The chemical problem at this site is to cover exposed aromatic and aliphatic side chains while accommodating the lysines, arginines and acidic groups around them. The target is a predicted transcriptional regulator from Providencia, and the binder is an antibody Fv. All structures and binding outcomes here are computed predictions, with nothing measured in the laboratory.

Target sequence: MKNQMVILRVKDVISRLKIGKSTLYDWLNHKSPRFKGDFPRPVKISETMVGWLEDEINNWLETKKNKRG

Starting design: VH: QVQLQQSGPRLVRPSQTLSLTCAISGDSINSDVMMWSWIRQSPSRGLEWLGRTDADDPNYNDYAVSVKSRITVNPDTSRNQFTLQLNSVTPEDTALYYCARDTPVLTRNLGSLFDYWGQGTLVTVSS VL: QSALTQPASVSGSPGQSITISCTGTSSDVGDLDDVNWYQQHPDKAPKVLLYEVSKRRSGVSSRFSGSKSGNTASLTISGLQAEDQADYHCSSQLNSTTTVFGGGTKLTVL

Computed backbone of the complex, before any changes:
């Protein structure tokens, strides 16, 4: 079965990860001491909207599960 | 079309609080990615970013180190506007104050782009 | 001192090309891959020309171009016109939250 592409908005991402918007932006900004270079980059949907592929967020979370061990 | 309309007093006495309001039309203050900034301009210091707010995250405020002990930036979603309060002003706070829409550039490197500006309010701090 | 330094003024004649520099004076601004450029005419608010070093905002003439090398970003205006006479400001992120502006450059068209 071919996967459906699901797009998550900023509000969806911060809700799923239980983080604030400022934390999300710190993760995306290479000038932040909290920068996460492995965190998925969003795509620009319009001038005022960005989104993430759900599969990329899920894959990133999968990498974090391997660290609890 | 996005427009930012500023209002507030243009003369403030030293030690008082400078208060300005920025009303937004053509956009919503709680847009998904947008934030809202205050910037001032003076001959001696040029353009100076002061701080920003995010209407969707009530704990999210970023303030410039130079003013962070005296500044508050608050959203008002019911009026689609945001405010600047700068406490304990001195004549060095005399400047042309702008509000601006703060657009993060998310697709390559996260940074602030100020793509719409208010008309500016010249605030004089003097006795 | 701003973390970004611009020349105070630059001049050129109609039809010439001119370049305005924006130099990082602190390691905190890094490699300047986030530099924006704003144009400000007298008594008006700044308006965006370029973002992310070289990307033009919609509606901005291709006479405006941007580049960087080392710790210096540059705005180049080709085919200089009278209406280009204005102040020009660069900006960059000092850190994840703070935007810093250069001191501004007054362009005079002779």

HC and LC mark the binder's heavy and light chains, each numbered sequentially rather than by an antibody scheme. Residues without a chain label belong to the target. Each variant is built on the working design, the best so far.

## Variant 1

What happens with HC L106->F and HC L110->N, both in CDR-H3?

Prediction: The variant ranks level with the start, which stays the working design. HC F106 adds L28 to leucine's contacts with Y25, P42 and V50, but loses a backbone hydrogen bond to R41. HC N110 trades Y25 packing for hydrogen bonds to R41 and the Y25 backbone. Gains and losses may cancel.

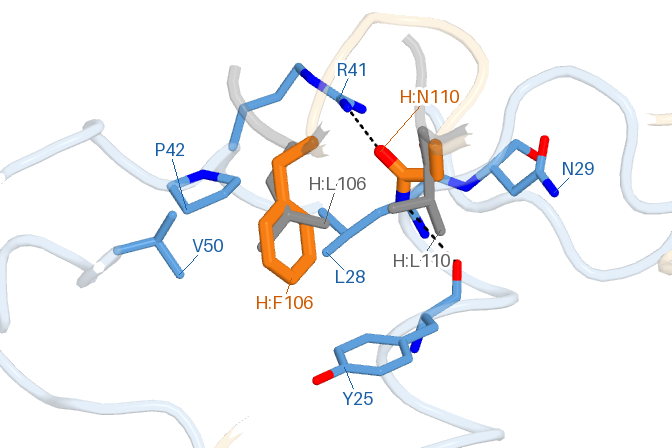
HC L106->F and HC L110->N, old side chains gray and new orange, with target Y25, L28, P42 and V50 in blue. Here and below, any dashes link polar atoms that lie close in one sampled model; only those that persist from model to model count as bonds in the text.

## Variant 2

How do HC D54->K in CDR-H2 and LC N95->D in CDR-L3 fare?

Prediction: They rank worse. HC D54 formed a salt bridge with K21, whereas LC N95 only grazed N29 and K31. Repulsion between lysines is a plausible cause, but the modelled complex is too uncertain to show new contacts.

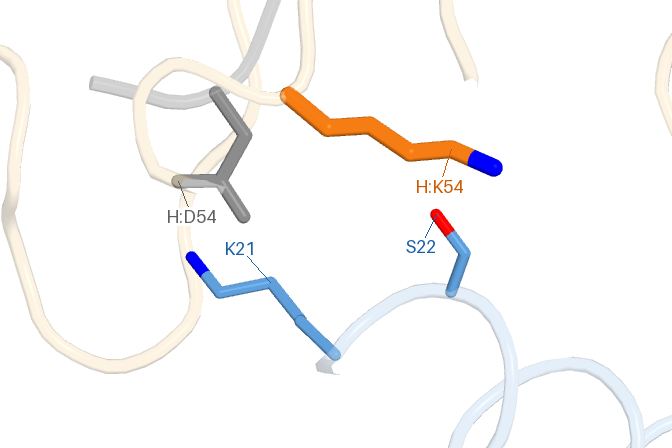
HC D54->K beside target K21 and S22.

## Variant 3

Where do HC L110->V and, in CDR-L1, LC D34->E place the design?

Prediction: About where it was, so neither is kept. HC V110 still rests against Y25, L28 and N29, and LC E34 preserves the salt bridge to K31. Both retain their chemical character, which may explain the tie despite shifts in nearby hydrogen bonds.

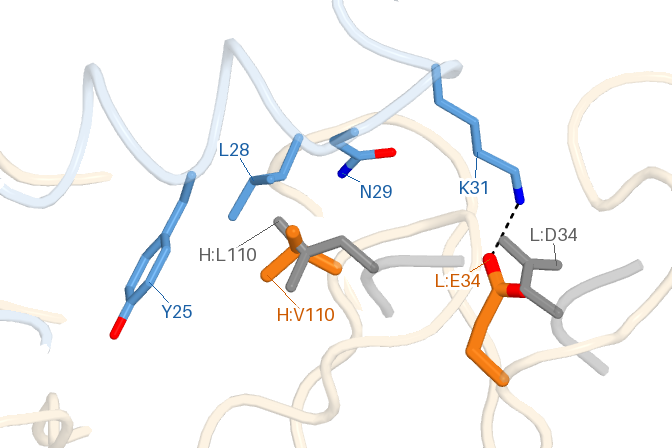
HC L110->V and LC D34->E with target Y25, L28, N29 and K31.

## Variant 4

What follows from HC N30->P in CDR-H1 plus HC L110->E?

Prediction: The ranking hardly moves, and the start remains. HC P30 loses a faint contact with K11. HC E110 leaves Y25, L28 and N29 for a salt bridge with K44, which perhaps offsets the lost packing.

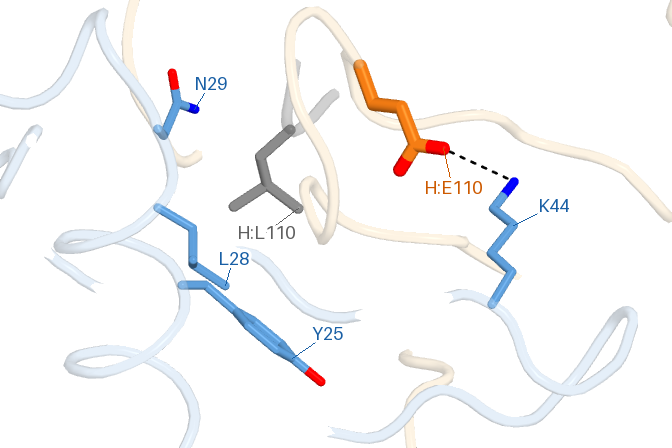
HC L110->E with target Y25, L28, N29 and K44.

## Variant 5

How does the CDR-H3 pair HC T103->N and HC N109->S compare?

Prediction: It comes out ahead and becomes the working design. HC N103 brushes E47, where threonine had no lasting contact. The smaller HC S109 gives up packing and a hydrogen bond with H30 and only skims L28, N29 and R41. These contacts do not explain the gain.

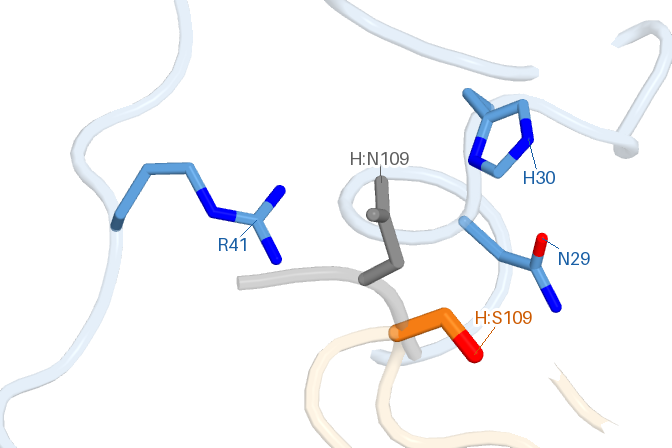
HC N109->S near target N29, H30 and R41.

## Variant 6

What if HC D54->S accompanies the reversal HC S109->N?

Prediction: The result is roughly a tie, and neither carries forward. HC S54 still hydrogen-bonds to K21, so a neutral polar group seems tolerable there. HC N109 regains its hold on H30, with no net benefit in this pairing.

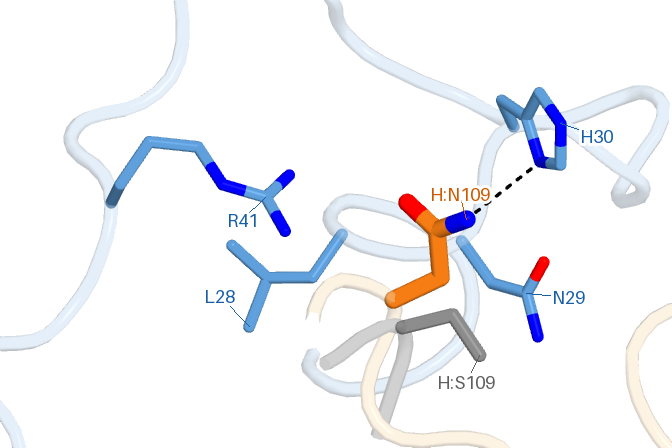
HC S109->N with target L28, N29, H30 and R41.

## Variant 7

What is the effect of HC N30->R with HC N103->D?

Prediction: Little changes, so the working design stands. HC R30 loses a backbone hydrogen bond to K11, and HC D103 no longer brushes E47. Neither engages the target steadily, suggesting that the old contacts contribute little.

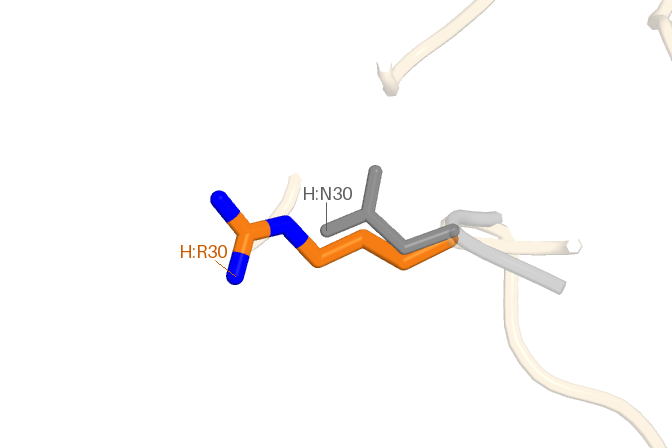
HC N30->R, with the old binder overlaid on the new pose and no target residue near enough to draw.

## Variant 8

How do HC Y60->M in CDR-H2 and LC T97->R in CDR-L3 rank?

Prediction: They score above the working design and are both kept. HC Y60 only grazed S22, while the flexible methionine settles against K21, S22 and Y25 on a target helix. LC R97 turns a marginal contact with D26 into a salt bridge, despite the positive R34 nearby. HC D57 also gains hydrogen bonds to the K21 and S22 backbone. Either mutation, or both, could be responsible.

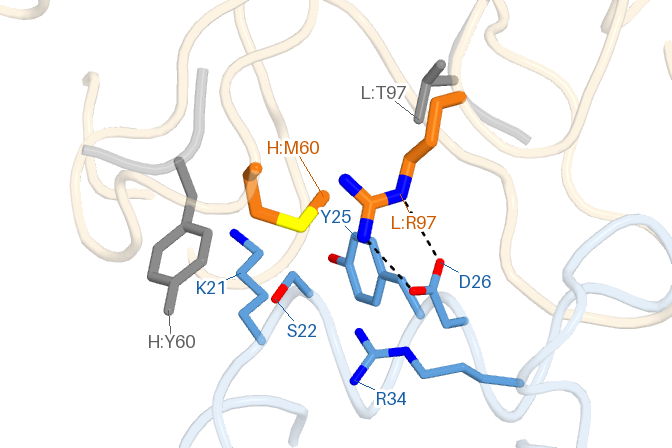
HC Y60->M and LC T97->R with target K21, S22, Y25, D26 and R34, the old binder overlaid on the new pose.

## Variant 9

What comes of HC M34->S in CDR-H1 alongside HC L106->I?

Prediction: This variant falls behind. Yet HC I106 keeps Y25 and V50 while adding L28, P42 and a backbone hydrogen bond to R41. HC S34 loses methionine's light touch on T48, a possible cost, though the contacts alone explain the drop poorly.

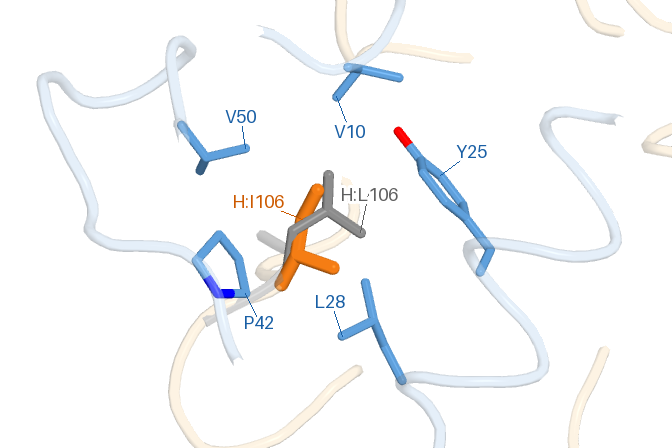
HC L106->I with target Y25, L28, P42 and V50.

## Variant 10

How does the design respond to HC L106->E and HC L110->H?

Prediction: It scores below the working design. HC E106 exchanges packing on Y25 and V50 for a salt bridge with K44, and HC H110 shifts from Y25 and N29 to L28 and P42. Taking both leucines off Y25 may cost more than the charge pair returns.

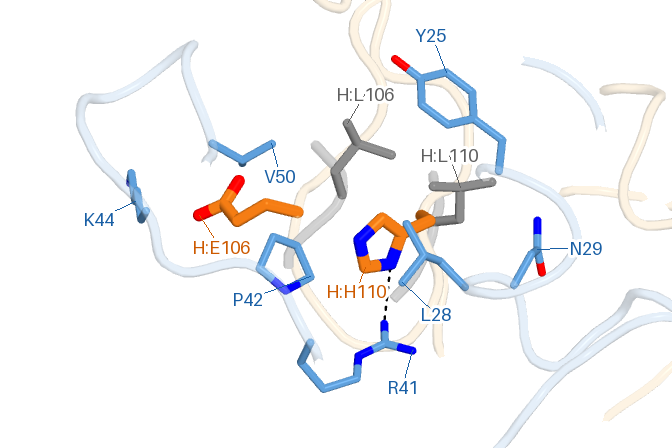
HC L106->E and HC L110->H with target Y25, L28, P42, K44 and V50.

## Variant 11

Where does HC M34->S land when paired with LC R97->Y?

Prediction: Behind the working design. LC Y97 cannot replace the salt bridge to D26 and finds no stable partner. HC S34 again loses T48, and HC M35 comes off Y25. Either mutation could account for the decline.

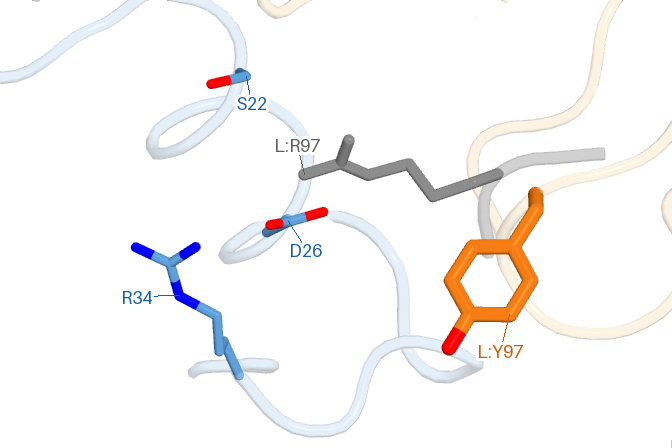
LC R97->Y near target S22, D26 and R34.

## Variant 12

What about HC M34->V with HC L106->I?

Prediction: The pair runs about even with the working design and is not adopted. HC V34 packs against T48, and HC I106 again gains P42 and the backbone bond to R41. Only HC position 34 differs from variant 9, so valine outranks serine here, plausibly because it offers T48 a nonpolar surface.

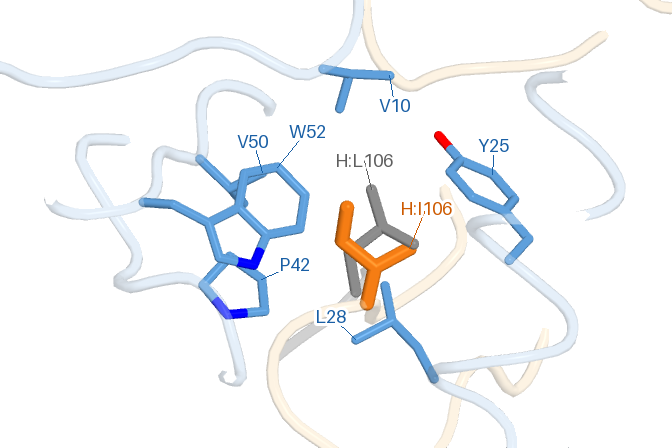
HC L106->I with target Y25, P42, V50 and W52.

## Variant 13

How do HC M35->L in CDR-H1 and HC L110->F perform?

Prediction: They rank better and enter the working design. HC F110 spans Y25, L28 and P42, a nonpolar patch suited to an aromatic ring, while HC L35 eases away from Y25. CDR-H3 contacts also rearrange: HC V105 meets T48 and V50, HC L106 leaves Y25 and V50 for E47, and HC N103 hydrogen-bonds to the E47 backbone. The ring is a likely contributor, but it is not tested alone.

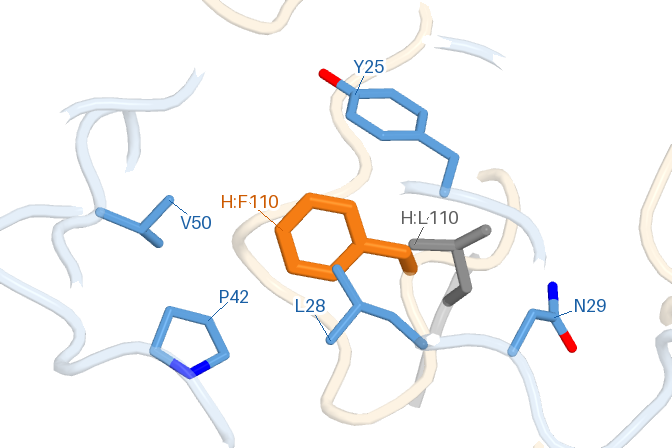
HC L110->F with target Y25, L28, N29, P42 and V50.

## Variant 14

What results from HC L106->E together with HC S109->Y?

Prediction: No clear difference emerges, and neither is retained. HC E106 swaps E47 for a salt bridge with K44. HC Y109 keeps the backbone bond to N29 and lies against H30 and F35, losing serine's hydrogen bond to H30. Glutamate may be tolerated because the leucine it replaces no longer covers Y25.

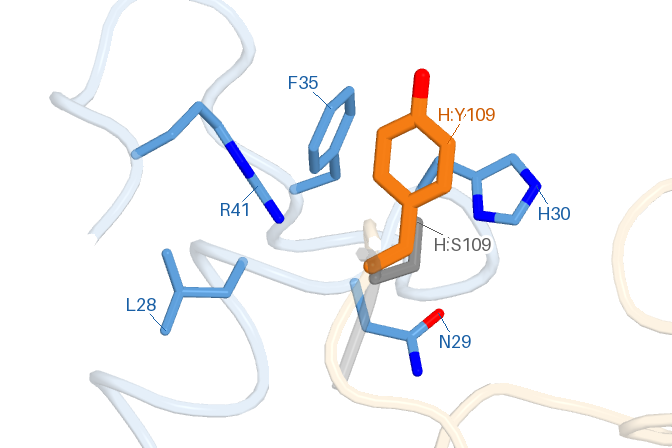
HC S109->Y with target N29, H30 and F35.

## Variant 15

How does CDR-H3 take HC P104->R and HC S109->T?

Prediction: The variant ranks worse. HC R104 still contacts Y25, and HC T109 keeps the backbone bond to N29 but no longer hydrogen-bonds to H30. In CDR-H1, HC D32 and HC V33 lose hydrogen bonds, although HC D32 gains others and a salt bridge to K11. Removing proline may loosen CDR-H3 and disturb its neighbor, but the two mutations cannot be separated.

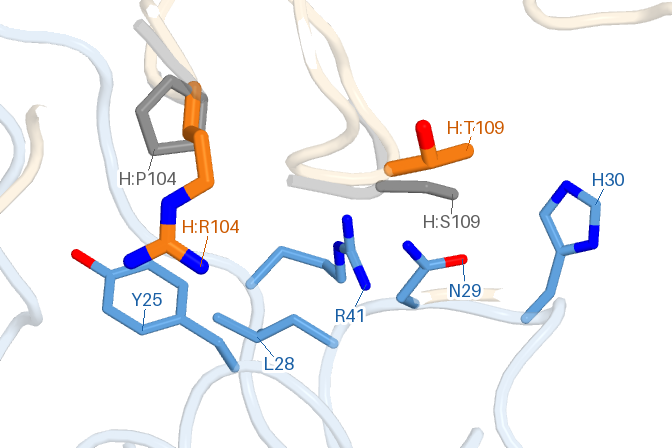
HC P104->R and HC S109->T with target Y25, N29 and H30.

## What the target wants

The best design is variant 13, which ranks far above the start and has a confidently predicted interface. It carries HC M35->L, HC Y60->M, HC T103->N, HC N109->S, HC L110->F and LC T97->R.

Final design: VH: QVQLQQSGPRLVRPSQTLSLTCAISGDSINSDVMLWSWIRQSPSRGLEWLGRTDADDPNMNDYAVSVKSRITVNPDTSRNQFTLQLNSVTPEDTALYYCARDNPVLTRSFGSLFDYWGQGTLVTVSS VL: QSALTQPASVSGSPGQSITISCTGTSSDVGDLDDVNWYQQHPDKAPKVLLYEVSKRRSGVSSRFSGSKSGNTASLTISGLQAEDQADYHCSSQLNSRTTVFGGGTKLTVL

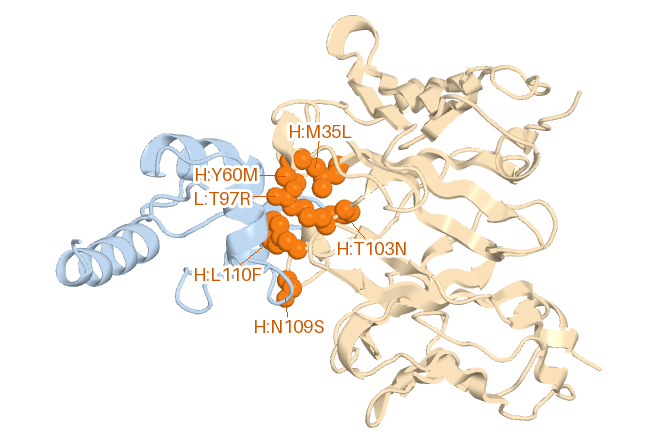
The final complex, target pale blue and binder pale orange, with side chains that differ from the start as orange spheres.

The predictions favor nonpolar cover around target Y25, supplied by HC M60, HC P104 and the aromatic HC F110, with HC M34 and HC V105 against T48. Complementary charges surround this core: HC D32 pairs with R9, HC D54 with K21, HC D56 with K11, LC D34 with K31, LC R57 with E47 and LC R97 with D26. HC positions 30 and 109 appear more permissive.

The predictions disfavor serine at HC 34. Less certainly, since the mutations come in pairs, they disfavor lysine facing K21, losing LC R97 or HC P104, and making HC 106 and HC 110 polar together.